# Antibody side chains at a helix-and-strand surface of DedD

The binder covered a patch of the target where a helix lay beside a short strand, presenting a mixture of polar, charged and hydrophobic side chains. The target was a protein annotated as cell division protein DedD, from Bacteria candidate phyla, and the sequence may represent one domain. The binder was an antibody Fv.

Target sequence: MSTQEKWLNQGSIKDHGHLKPNEISQDQYFMDICRVVGEKGSCNRGRSGCVIVKEGQVIATGFVDAPAGSENCDMIGHQMRTIIKDTGEATQHCMRNCCAELNAIANASRQGVSLEGATLYTKMTPCYVRHCVHLIVSSGIKRVVCEKRFHDAELSEEIFQKAGVEISYLEEGIQEY

Starting Fv: VH: EVQLVQSGAEVKKPGESLKISCKGSGYNLRFYETHWVRQAPGQRLEWMGSILAVAGLPAYNQKFKDRFVFSLDTSVSTAYLQISSLKAEDTAVYYCARFALTEGYYWGQGTTVTVSS VL: DIQMTQSPSSVSASVGDRVTITCSASQGVGDQVNWYQQKPGKAPKLLIYHASSLQSGVPSRFSGSGSGTDFTLTISSLQPEDFATYYCQYLSFSSVTFGGGTKLEIK

Predicted complex (target, then binder):
């Protein structure tokens, strides 16, 4: 059984082929906003955005960028780190810029906006290594919608499932960097 | 109640500029999209683009990226469309619209722009 | 770019007639299609959103159907006030396309 099938069988991940038309329409709409927000991203490894929605309204956004006052990847290049997974596999991550999800949650905090019960839209499965998954769960977000599944999504999906946070994917296939 | 009121009709010469205002009431402009649509005499509706303050970016139809600028002033709940270097082909009715996902467009009354020598 | 092909371009009909207007998208758009009515000199008015949802205050003789690429607006029994131009619309934040319009005229 594939990892995606395993998570679908446990009820936390929905196959988008089973979504009702209205859910797909709403999710596609907010994902389009997410894509436009991501065009502001400052990292050429992946210009991604994040949109947080509550009661049909966009209440916060974020995109990949360095913190205020820091030079970003477009200005001075990437700060690459090698992360060794428990399987022994080596992966490469840019550590200079913050994830779009992290920046969106931080922006909501700066504006005094509660994320309880909200839906978060993003390009691919939120990152386990940089704790975006954990922050999403801890912020009170109840639903995450990704454009595509990240190839290394299993740990994030497990954390979402245990927390009762729904995760859905709008497109088939796996997002590569 | 949601209401969008646009600035009055404009008669301009080619090469001039104008700025159409769209004052919204009954909603918070920061959290709702404002779209701009034009309709030349006898022609179909033509989407020009959209802007959402909380997203921080406008999205333009490629056709309108050059001379057309959207802006917002949330302190007075007003969206603006600025058109520079006017051409005769810019003669049209210009509409602003607030979009809500469950309501579609809620339209302003339109601003008639005539560009002629 | 998504294209919306609307047909017919005009319809001549009588009060009481059933009228069907179609709209085809160049690729799948789910249910992201709205329908508008526009009378001369007036701003368009929303009739149907999300392909089939009737806007508040719109008479029940209007209905919408379809998903994916093919969409239909139906007026089950025309009234005198229904003679207008009708537009389908694909809508997303960054991409909006209107159909060419269907002028509904009294016979």
């Amino acid at each position: 059984m594939s990892t995606q099938e395993k998570w679908l069988n446990q009820g936390s991940i929905k196959d988008h082929g089973h979504l009702k038309p209205n859910e797909i329409s709403q999710d596609q709409y907010f994902m389009d906003i997410c894509r436009v927000v991501g065009e502001k991203g400052s990292c050429n490894r992946g210009r991604s955005g994040c949109v947080i929605v509550k009661e049909g309204q966009v209440i916060a956004t974020g995109f990949v960028d360095a913190p205020a006052g820091s030079e970003n990847c477009d200005m001075i290049g990437h700060q690459m780190r090698t992360i060794i997974k428990d399987t022994g596999e080596a992966t490469q991550h840019c550590m200079r810029n913050c994830c779009a999800e992290l920046n969106a949650i931080a922006n909501a905090s700066r504006q005094g906006v509660s994320l309880e019960g909200a839906t978060l839209y993003t390009k691919m499965t939120p990152c386990y290594v940089r704790h975006c998954v954990h922050l999403i769960v801890s912020s009170g977000i109840k639903r995450v919608v990704c454009e595509k599944r990240f190839h290394d999504a299993e740990l994030s999906e497990e954390i979402f499932q245990k927390a009762g946070v729904e995760i859905s994917y709008l497109e088939e296939g796996i997002q590569e960097y | 109640e949601v209401q969008l009121v646009q600035s009055g009709a404009e008669v301009k010469k080619p090469g001039e500029s104008l700025k159409i205002s769209c004052k919204g009431s009954g909603y918070n402009l920061r959290f709702y999209e404002t779209h701009w649509v034009r309709q030349a005499p006898g022609q179909r509706l033509e989407w020009m683009g959209s802007i959402l303050a909380v997203a921080g970016l406008p999205a333009y139809n490629q056709k309108f990226k050059d001379r057309f600028v959207f802006s917002l002033d949330t302190s007075v709940s007003t969206a603006y469309l600025q058109i520079s270097s006017l051409k005769a082909e810019d003669t049209a009715v210009y509409y602003c619209a607030r979009f809500a996902l469950t309501e579609g467009y809620y339209w302003g009354q339109g601003t008639t722009v005539t560009v002629s020598s | 770019d998504i294209q919306m092909t609307q047909s017919p371009s005009s319809v001549s009909a009588s009060v009481g007639d059933r009228v069907t207007i179609t709209c085809s998208a160049s690729q799948g758009v789910g249910d992201q299609v709205n329908w508008y009515q526009q009378k001369p000199g007036k701003a368009p008015k929303l009739l149907i959103y999300h392909a089939s949802s009737l806007q508040s205050g719109v008479p029940s003789r209007f209905s919408g159907s379809g998903s994916g690429t093919d969409f239909t607006l139906t007026i089950s029994s025309l009234q005198p006030e229904d003679f207008a131009t009708y537009y389908c619309q694909y809508l997303s934040f960054s991409s909006v396309t209107f159909g060419g319009g269907t002028k509904l005229e009294i016979k």

Every structure and every effect on binding described here was calculated, and none was measured. Each variant was built on, and compared with, the best design so far, called the template. Binder residues are labelled VH or VL and numbered sequentially along each chain; residues without a chain label belong to the target.

## VH valine 54 to proline, alanine 55 to tyrosine and phenylalanine 99 to leucine

VH Val54 lay against Val58, and its backbone hydrogen-bonded to Thr61. VH Ala55 grazed Ile33, Val37, Lys40 and Thr61, while VH Phe99 rested on Tyr29. The replacements were predicted to weaken binding greatly, and no reliable complex emerged. Proline constrains the backbone and tyrosine needs far more room than alanine, so either might have disturbed CDR-H2.

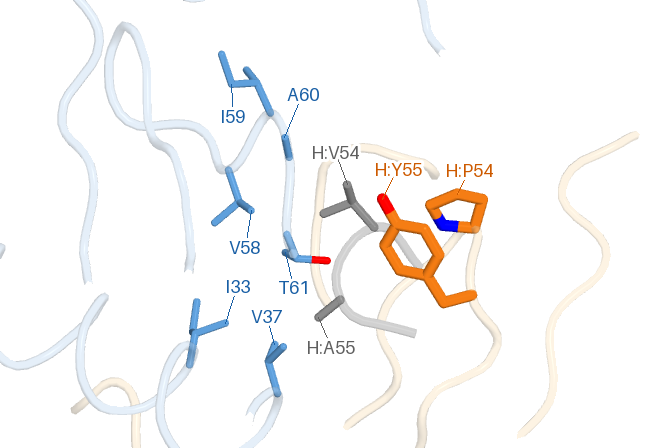
VH valine 54 to proline and alanine 55 to tyrosine near Val58 and Thr61, with old side chains gray, new ones orange and target residues blue. The close-ups each come from a single predicted structure, whose polar contacts are dashed; the text counts only contacts that most of the models share.

## VH phenylalanine 99 to isoleucine; VL aspartate 31 to lysine and phenylalanine 93 to methionine

VH Phe99 contacted Tyr29. VL Asp31 touched Pro21 and hydrogen-bonded to Asn22 and Ser25; VL Phe93 covered Ile33 and Val36, with its backbone bonded to Asp32. This variant was far inferior by the score and could not be placed with confidence. Removing two aromatic rings and reversing a charge offered several possible causes.

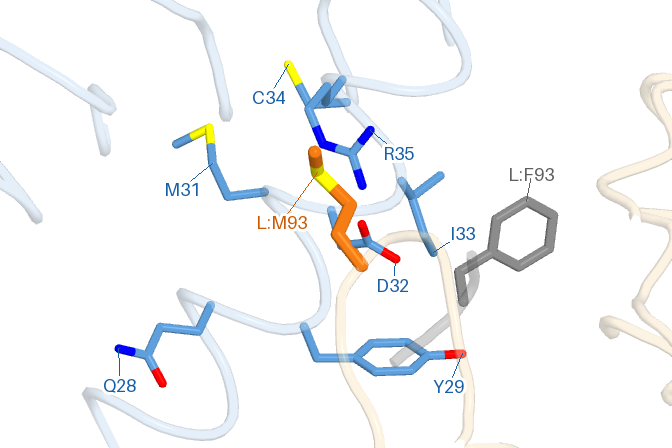
VL phenylalanine 93 to methionine, beside Tyr29, Asp32 and Ile33.

## VH tyrosine 32 to arginine and phenylalanine 99 to glutamate; VL serine 94 to alanine

VH Tyr32 packed and hydrogen-bonded against Gln57, VH Phe99 met Tyr29, and VL Ser94 bonded to Asp32 through both backbone and side chain. The set was predicted to be very harmful, leaving the binding geometry undefined. Alanine has no hydroxyl to offer Asp32, and charges may have been poor substitutes for the two rings.

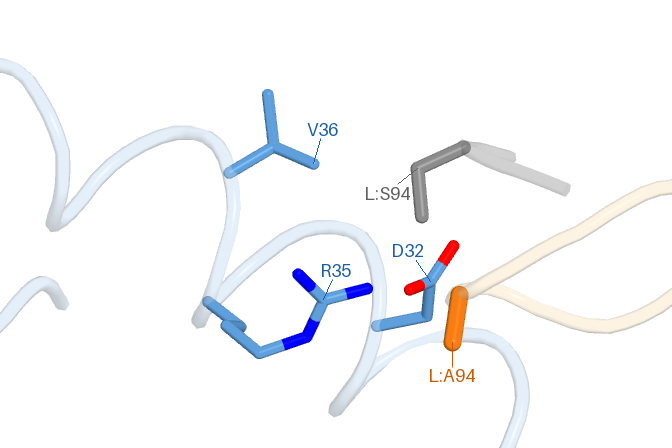
VL serine 94 to alanine, with Asp32, Arg35 and Val36.

## VH arginine 30 to aspartate; VL phenylalanine 93 to tryptophan

VH Arg30 only brushed Gln111, whereas VL Phe93 sat on Ile33 and Val36. Predicted binding weakened sharply, with no dependable pose. The larger indole may not have fitted against the helix, although the charge reversal could also have been responsible.

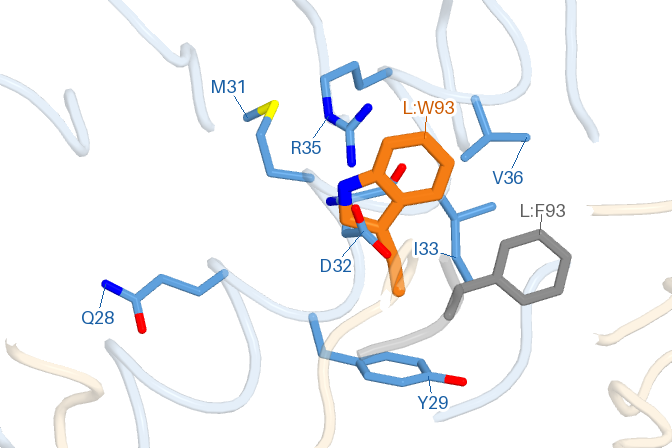
VL phenylalanine 93 to tryptophan, near Asp32, Ile33 and Val36.

## VH phenylalanine 99 to isoleucine; VL serines 94 and 95 to isoleucine

VH Phe99 leaned on Tyr29 and VL Ser94 bonded to Asp32; VL Ser95 had no lasting contact. By the score, the result was much inferior, and its placement was unresolved. A bulky hydrocarbon at VL 94 would plausibly crowd the Asp32 carboxylate without replacing the hydroxyl's bond.

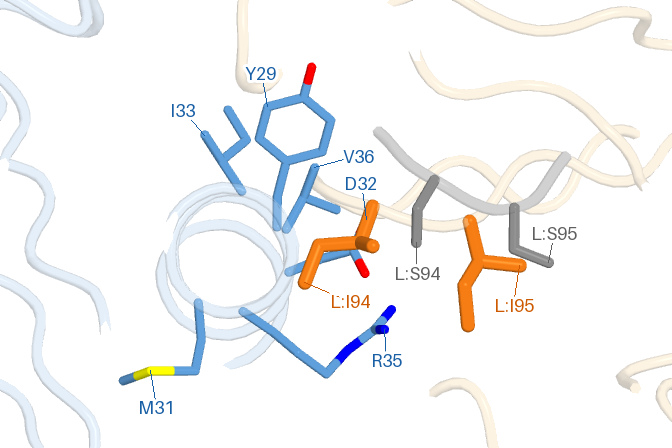
VL serines 94 and 95 to isoleucine, near Asp32, Arg35 and Val36.

## VH alanine 100 to aspartate; VL valine 29 to isoleucine and serine 94 to aspartate

Of these residues, only VL Ser94 steadily engaged the target, at Asp32. The combination was predicted to weaken binding severely and yielded no trustworthy complex. Repulsion between VL Asp94 and Asp32 was a reasonable, untested explanation.

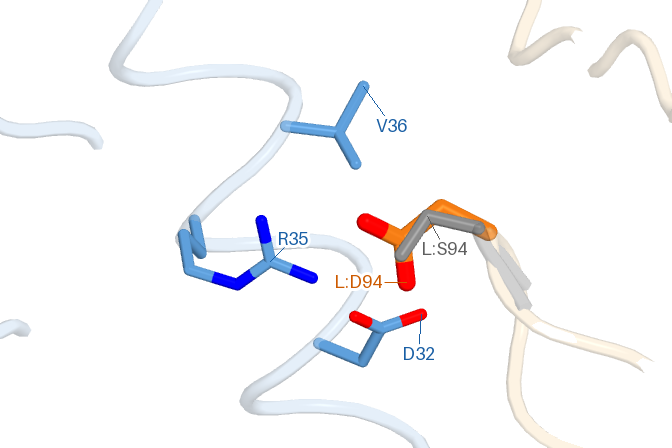
VL serine 94 to aspartate, with Asp32, Arg35 and Val36.

## VH phenylalanine 31 to asparagine; VL glutamine 32 to asparagine

VH Phe31 skimmed the strand from Gln57 to Ile59, and VL Gln32 lay against Ser25. The pair was predicted to strengthen binding and became the template. VH Asn31 packed against Gln57, while VL Asn32 retained Ser25. At Thr61, packing by VH Ala55 appeared and the backbone bond from VH Val54 disappeared. A small amide may have suited the strand better than a loosely held ring, but neither replacement was tested alone.

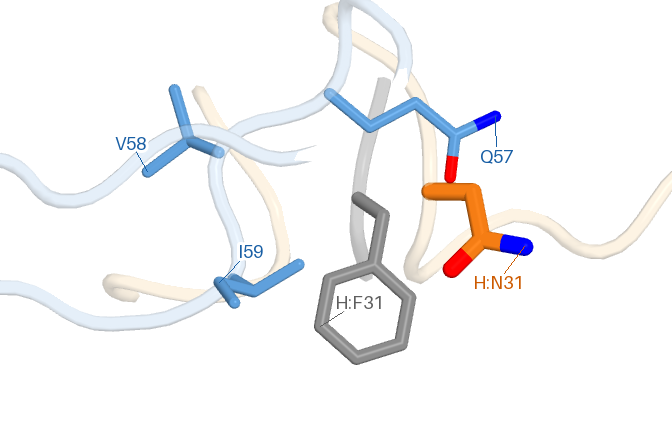
VH phenylalanine 31 to asparagine, alongside Gln57, Val58 and Ile59.

## VH glutamate 33 to threonine and valine 54 to serine; VL phenylalanine 93 to valine

VH Glu33 packed and hydrogen-bonded against Tyr29, VH Val54 touched Val58, and VL Phe93 spanned Tyr29, Ile33 and Val36. These replacements were predicted to be strongly harmful, and no convincing pose remained. Lost hydrophobic coverage on both helix and strand was a plausible cause.

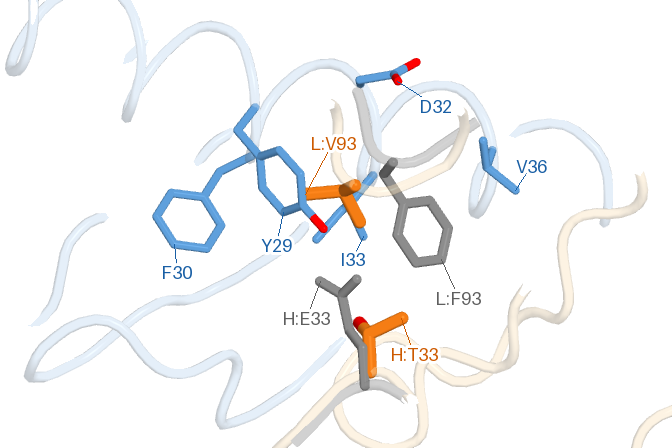
VL phenylalanine 93 to valine and VH glutamate 33 to threonine, near Tyr29, Ile33 and Val36.

## VH phenylalanine 99 to leucine; VL serine 94 to glycine

VH Phe99 still contacted Tyr29, and VL Ser94 still held Asp32. The variant proved far inferior by the score, with an uncertain position on the target. Leucine cannot reproduce a flat aromatic face, and glycine removes the hydroxyl while loosening the loop; either could have mattered.

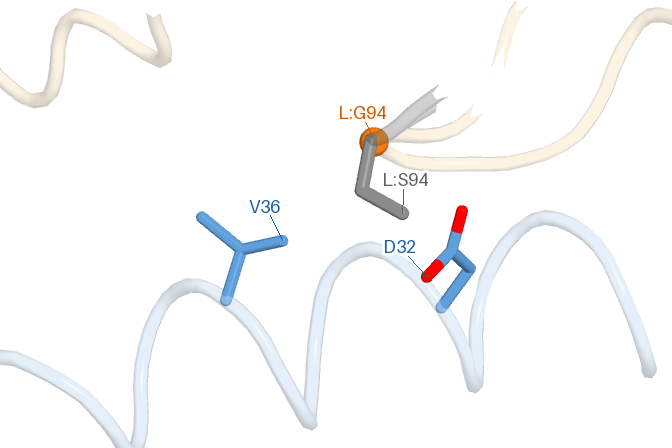
VL serine 94 to glycine, beside Asp32 and Val36.

## VH leucine 57 to isoleucine; VL glycine 30 to asparagine and serine 53 to threonine

VH Leu57 rested on Val36 and Val37; neither VL residue made a steady contact. The set was predicted to be helpful and was carried forward. In a shifted pose, VH Ile57 met Val37 and Lys40, and VL Asn30 packed against Ser25 and Gln28, hydrogen-bonding to the latter. VL Thr53 stayed out of contact. An amide reaching the polar part of the helix, where glycine had no side chain, may have contributed.

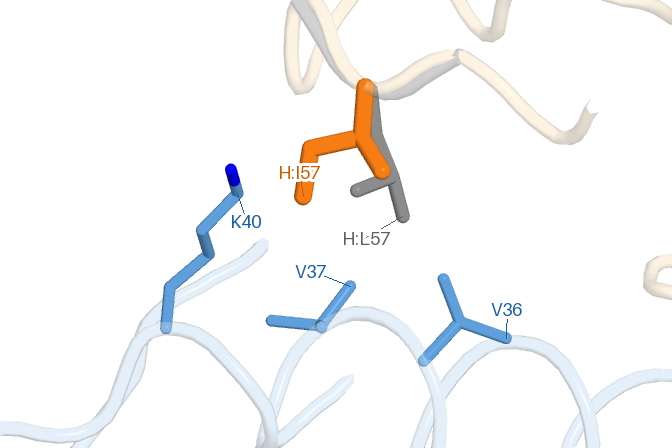
VH leucine 57 to isoleucine near Val36, Val37 and Lys40, with the old binder laid onto the new pose.

## VL asparagine 32 to histidine and tyrosine 49 to phenylalanine

VL Asn32 packed against Ser25 and bonded to its backbone, while the framework residue VL Tyr49 had no stable contact. The pair was predicted to weaken binding, so the template stood. The pose moved, and VL His32 hydrogen-bonded to Ser25 without packing against it; VL Phe49 remained unengaged. The rigid ring perhaps fitted less closely than an amide.

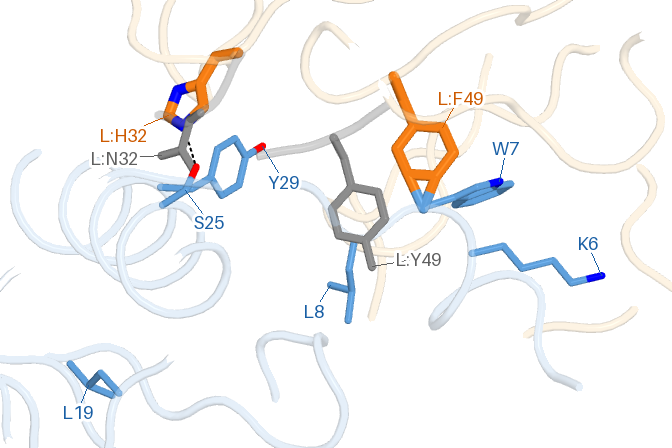
VL asparagine 32 to histidine and tyrosine 49 to phenylalanine, with Leu19, Ser25 and Tyr29.

## VH asparagine 31 to phenylalanine and alanine 100 to aspartate; VL asparagine 30 to glycine and serine 94 to aspartate

VH Asn31 now lightly touched Gln57 and Val58, and VH Ala100 grazed Gly56. VL Asn30 engaged Ser25 and Gln28, and VL Ser94 bonded to Asp32. Together, the replacements were predicted to be very harmful, giving no credible complex. The two aspartates had already appeared in a variant that lost its pose, so the result said little about reverting the asparagines.

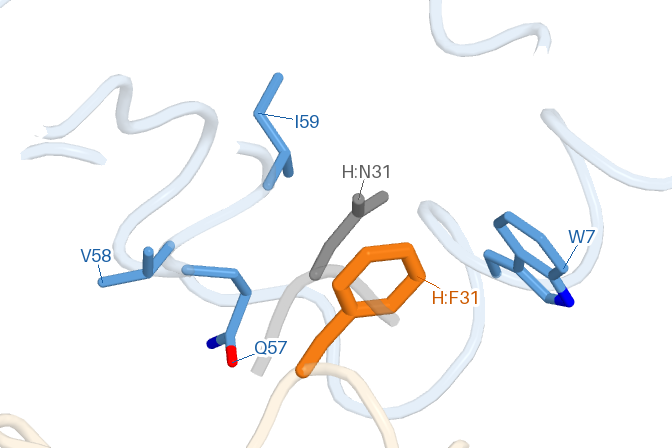
VH asparagine 31 to phenylalanine, near Gln57, Val58 and Ile59.

## VH tyrosine 106 to lysine; VL tyrosine 49 to arginine

VH Tyr106 lay on Gly11, and VL Tyr49 had no steady partner. The score placed this variant as inferior to the template. The pose shifted, and neither new side chain held the target. Losing the ring on Gly11 may have been costly, with two added positive charges offering nothing in return.

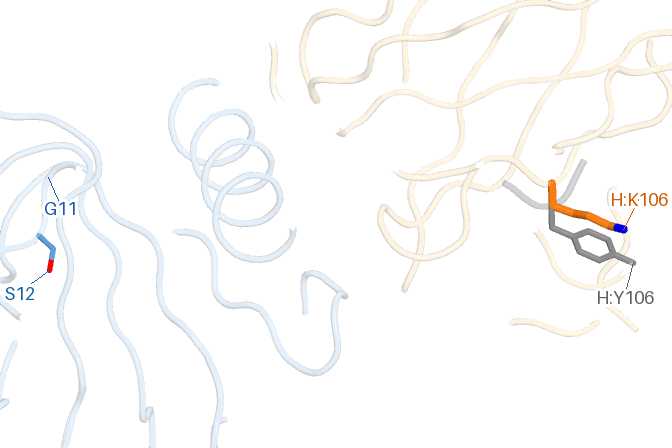
VH tyrosine 106 to lysine, beside Gly11 and Ser12.

## VH tyrosine 32 to phenylalanine, glutamate 33 to valine and threonine 102 to aspartate; VL valine 96 to threonine

VH Tyr32 and VH Glu33 packed and hydrogen-bonded against Gln57 and Tyr29, respectively. VH Thr102 brushed Leu19, Gln26, Glu55 and Gly56; VL Val96 had no regular contact. The variant was superior by the score and became the template.

As the pose shifted, VH Phe32 kept its packing on Gln57, VH Val33 only grazed Tyr29 and Ile33, and VL Thr96 remained uninvolved. VH Asp102 hydrogen-bonded to Gln26, and VH Asn31 gained packing and a backbone-to-backbone bond with Val58. These gains apparently outweighed the two lost hydrogen bonds, though no replacement could be credited individually.

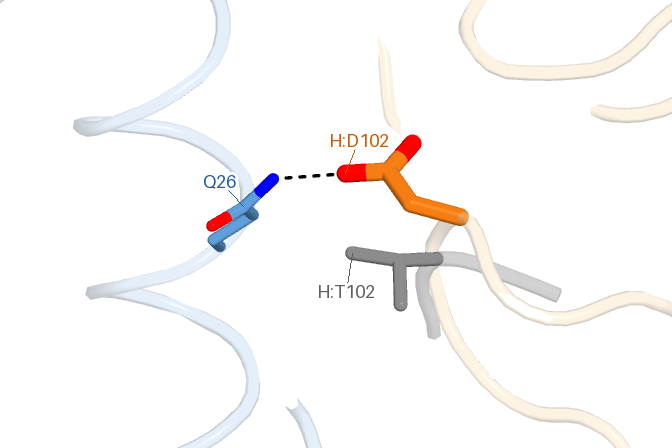
VH threonine 102 to aspartate near Gln26, with the old binder laid onto the new pose.

## VH asparagine 28 to phenylalanine and isoleucine 57 to methionine; VL serine 92 to asparagine

VH Asn28 just reached Gln57, VH Ile57 covered Val36, Val37 and Lys40, and VL Ser92 bonded to Asp32. The set was predicted to be harmful and was dropped. VH Met57 kept the same partners, VL Asn92 kept the bond and added packing, and VL Phe93 gained Tyr29. VH Phe28 found no steady contact, and VH Asn31 lost its packing on Val58. These mixed changes did not clearly explain the decline.

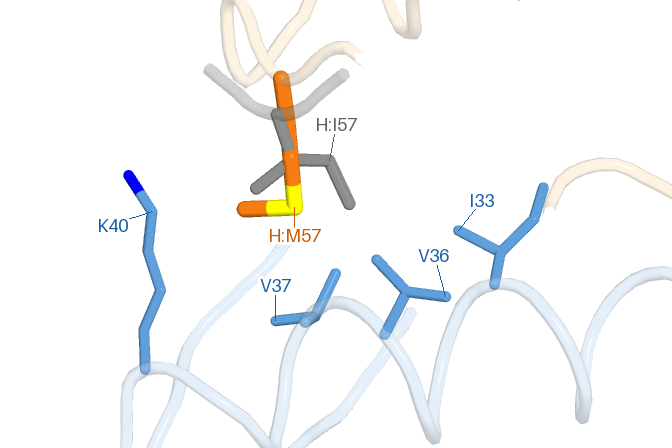
VH isoleucine 57 to methionine, with Val36, Val37 and Lys40.

## VL asparagine 30 to threonine and phenylalanine 93 to leucine

VL Asn30 now only skimmed Ser25 and Gln28, while VL Phe93 covered Ile33 and Val36 and bonded to Asp32 through its backbone. Binding was predicted to weaken drastically, without a reliable pose. Leucine thus joined methionine, tryptophan and valine, suggesting that this site required the shape of a phenyl ring, although each came with other replacements.

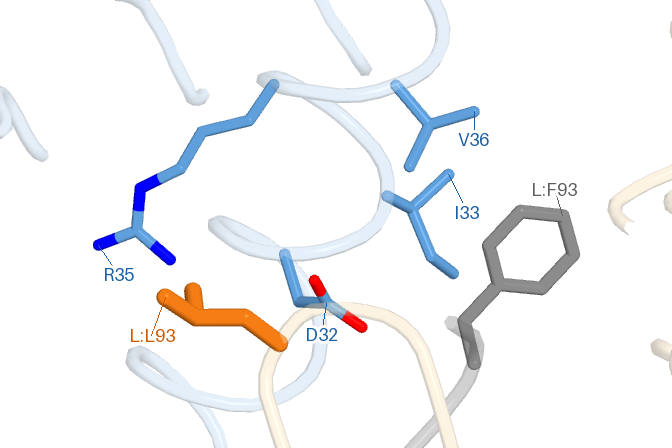
VL phenylalanine 93 to leucine, near Asp32, Ile33 and Val36.

## VH leucine 29 to isoleucine and glycine 56 to aspartate

VH Leu29 had no persistent contact, and VH Gly56 lay at the fringe of Lys40. This pair was predicted to strengthen binding and was retained. VH Asp56 hydrogen-bonded to Lys40 through its backbone, VH Ile29 stayed out of contact, and VH Ile57 lost Val37. A negative charge near the lysine may have helped, although no salt bridge was seen.

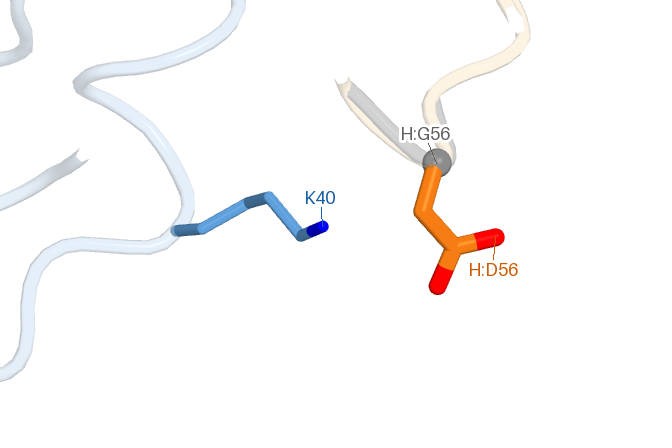
VH glycine 56 to aspartate, beside Lys40.

## The resulting design

That variant was the best overall, far superior to the start by the score, with a confidently predicted interface. It carried Ile29, Asn31, Phe32, Val33, Asp56, Ile57 and Asp102 in VH, and Asn30, Asn32, Thr53 and Thr96 in VL.

Final Fv: VH: EVQLVQSGAEVKKPGESLKISCKGSGYNIRNFVTHWVRQAPGQRLEWMGSILAVADIPAYNQKFKDRFVFSLDTSVSTAYLQISSLKAEDTAVYYCARFALDEGYYWGQGTTVTVSS VL: DIQMTQSPSSVSASVGDRVTITCSASQGVNDNVNWYQQKPGKAPKLLIYHASTLQSGVPSRFSGSGSGTDFTLTISSLQPEDFATYYCQYLSFSSTTFGGGTKLEIK

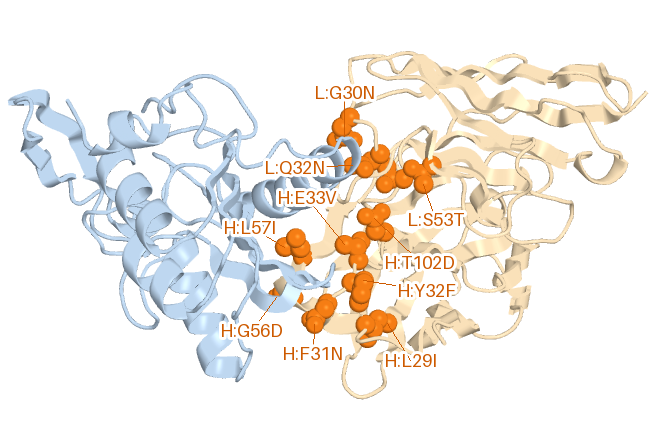
The final complex, with the target pale blue, the binder pale orange and side chains differing from the start as orange spheres.

## What the predictions favored on this surface

On the helix, the predictions favored a phenyl ring at VL 93 over Ile33 and Val36, and a small hydroxyl at VL 94 for Asp32. Leucines at VH 101 and VL 91 covered Tyr29, while aliphatic side chains at VH 52, 54 and 57 met Ile33, Val58 and Val36. Short polar residues suited the margins: asparagines at VL 30 and 32 by Gln28 and Ser25, aspartate at VH 102 by Gln26, and aspartate at VH 56 by Lys40. Along the strand, asparagine at VH 31 bonded to Gln57 and Val58, beside a ring at VH 32.

Every variant that replaced VL Phe93, VL Ser94 or VH Phe99 lost its pose, so the predictions favored leaving all three intact, even though VH Phe99 was not among the final contacts. They also argued against an acid facing Asp32 and against adding lysine or arginine at the positions tried. Because replacements always came in groups, each of these preferences remained an inference.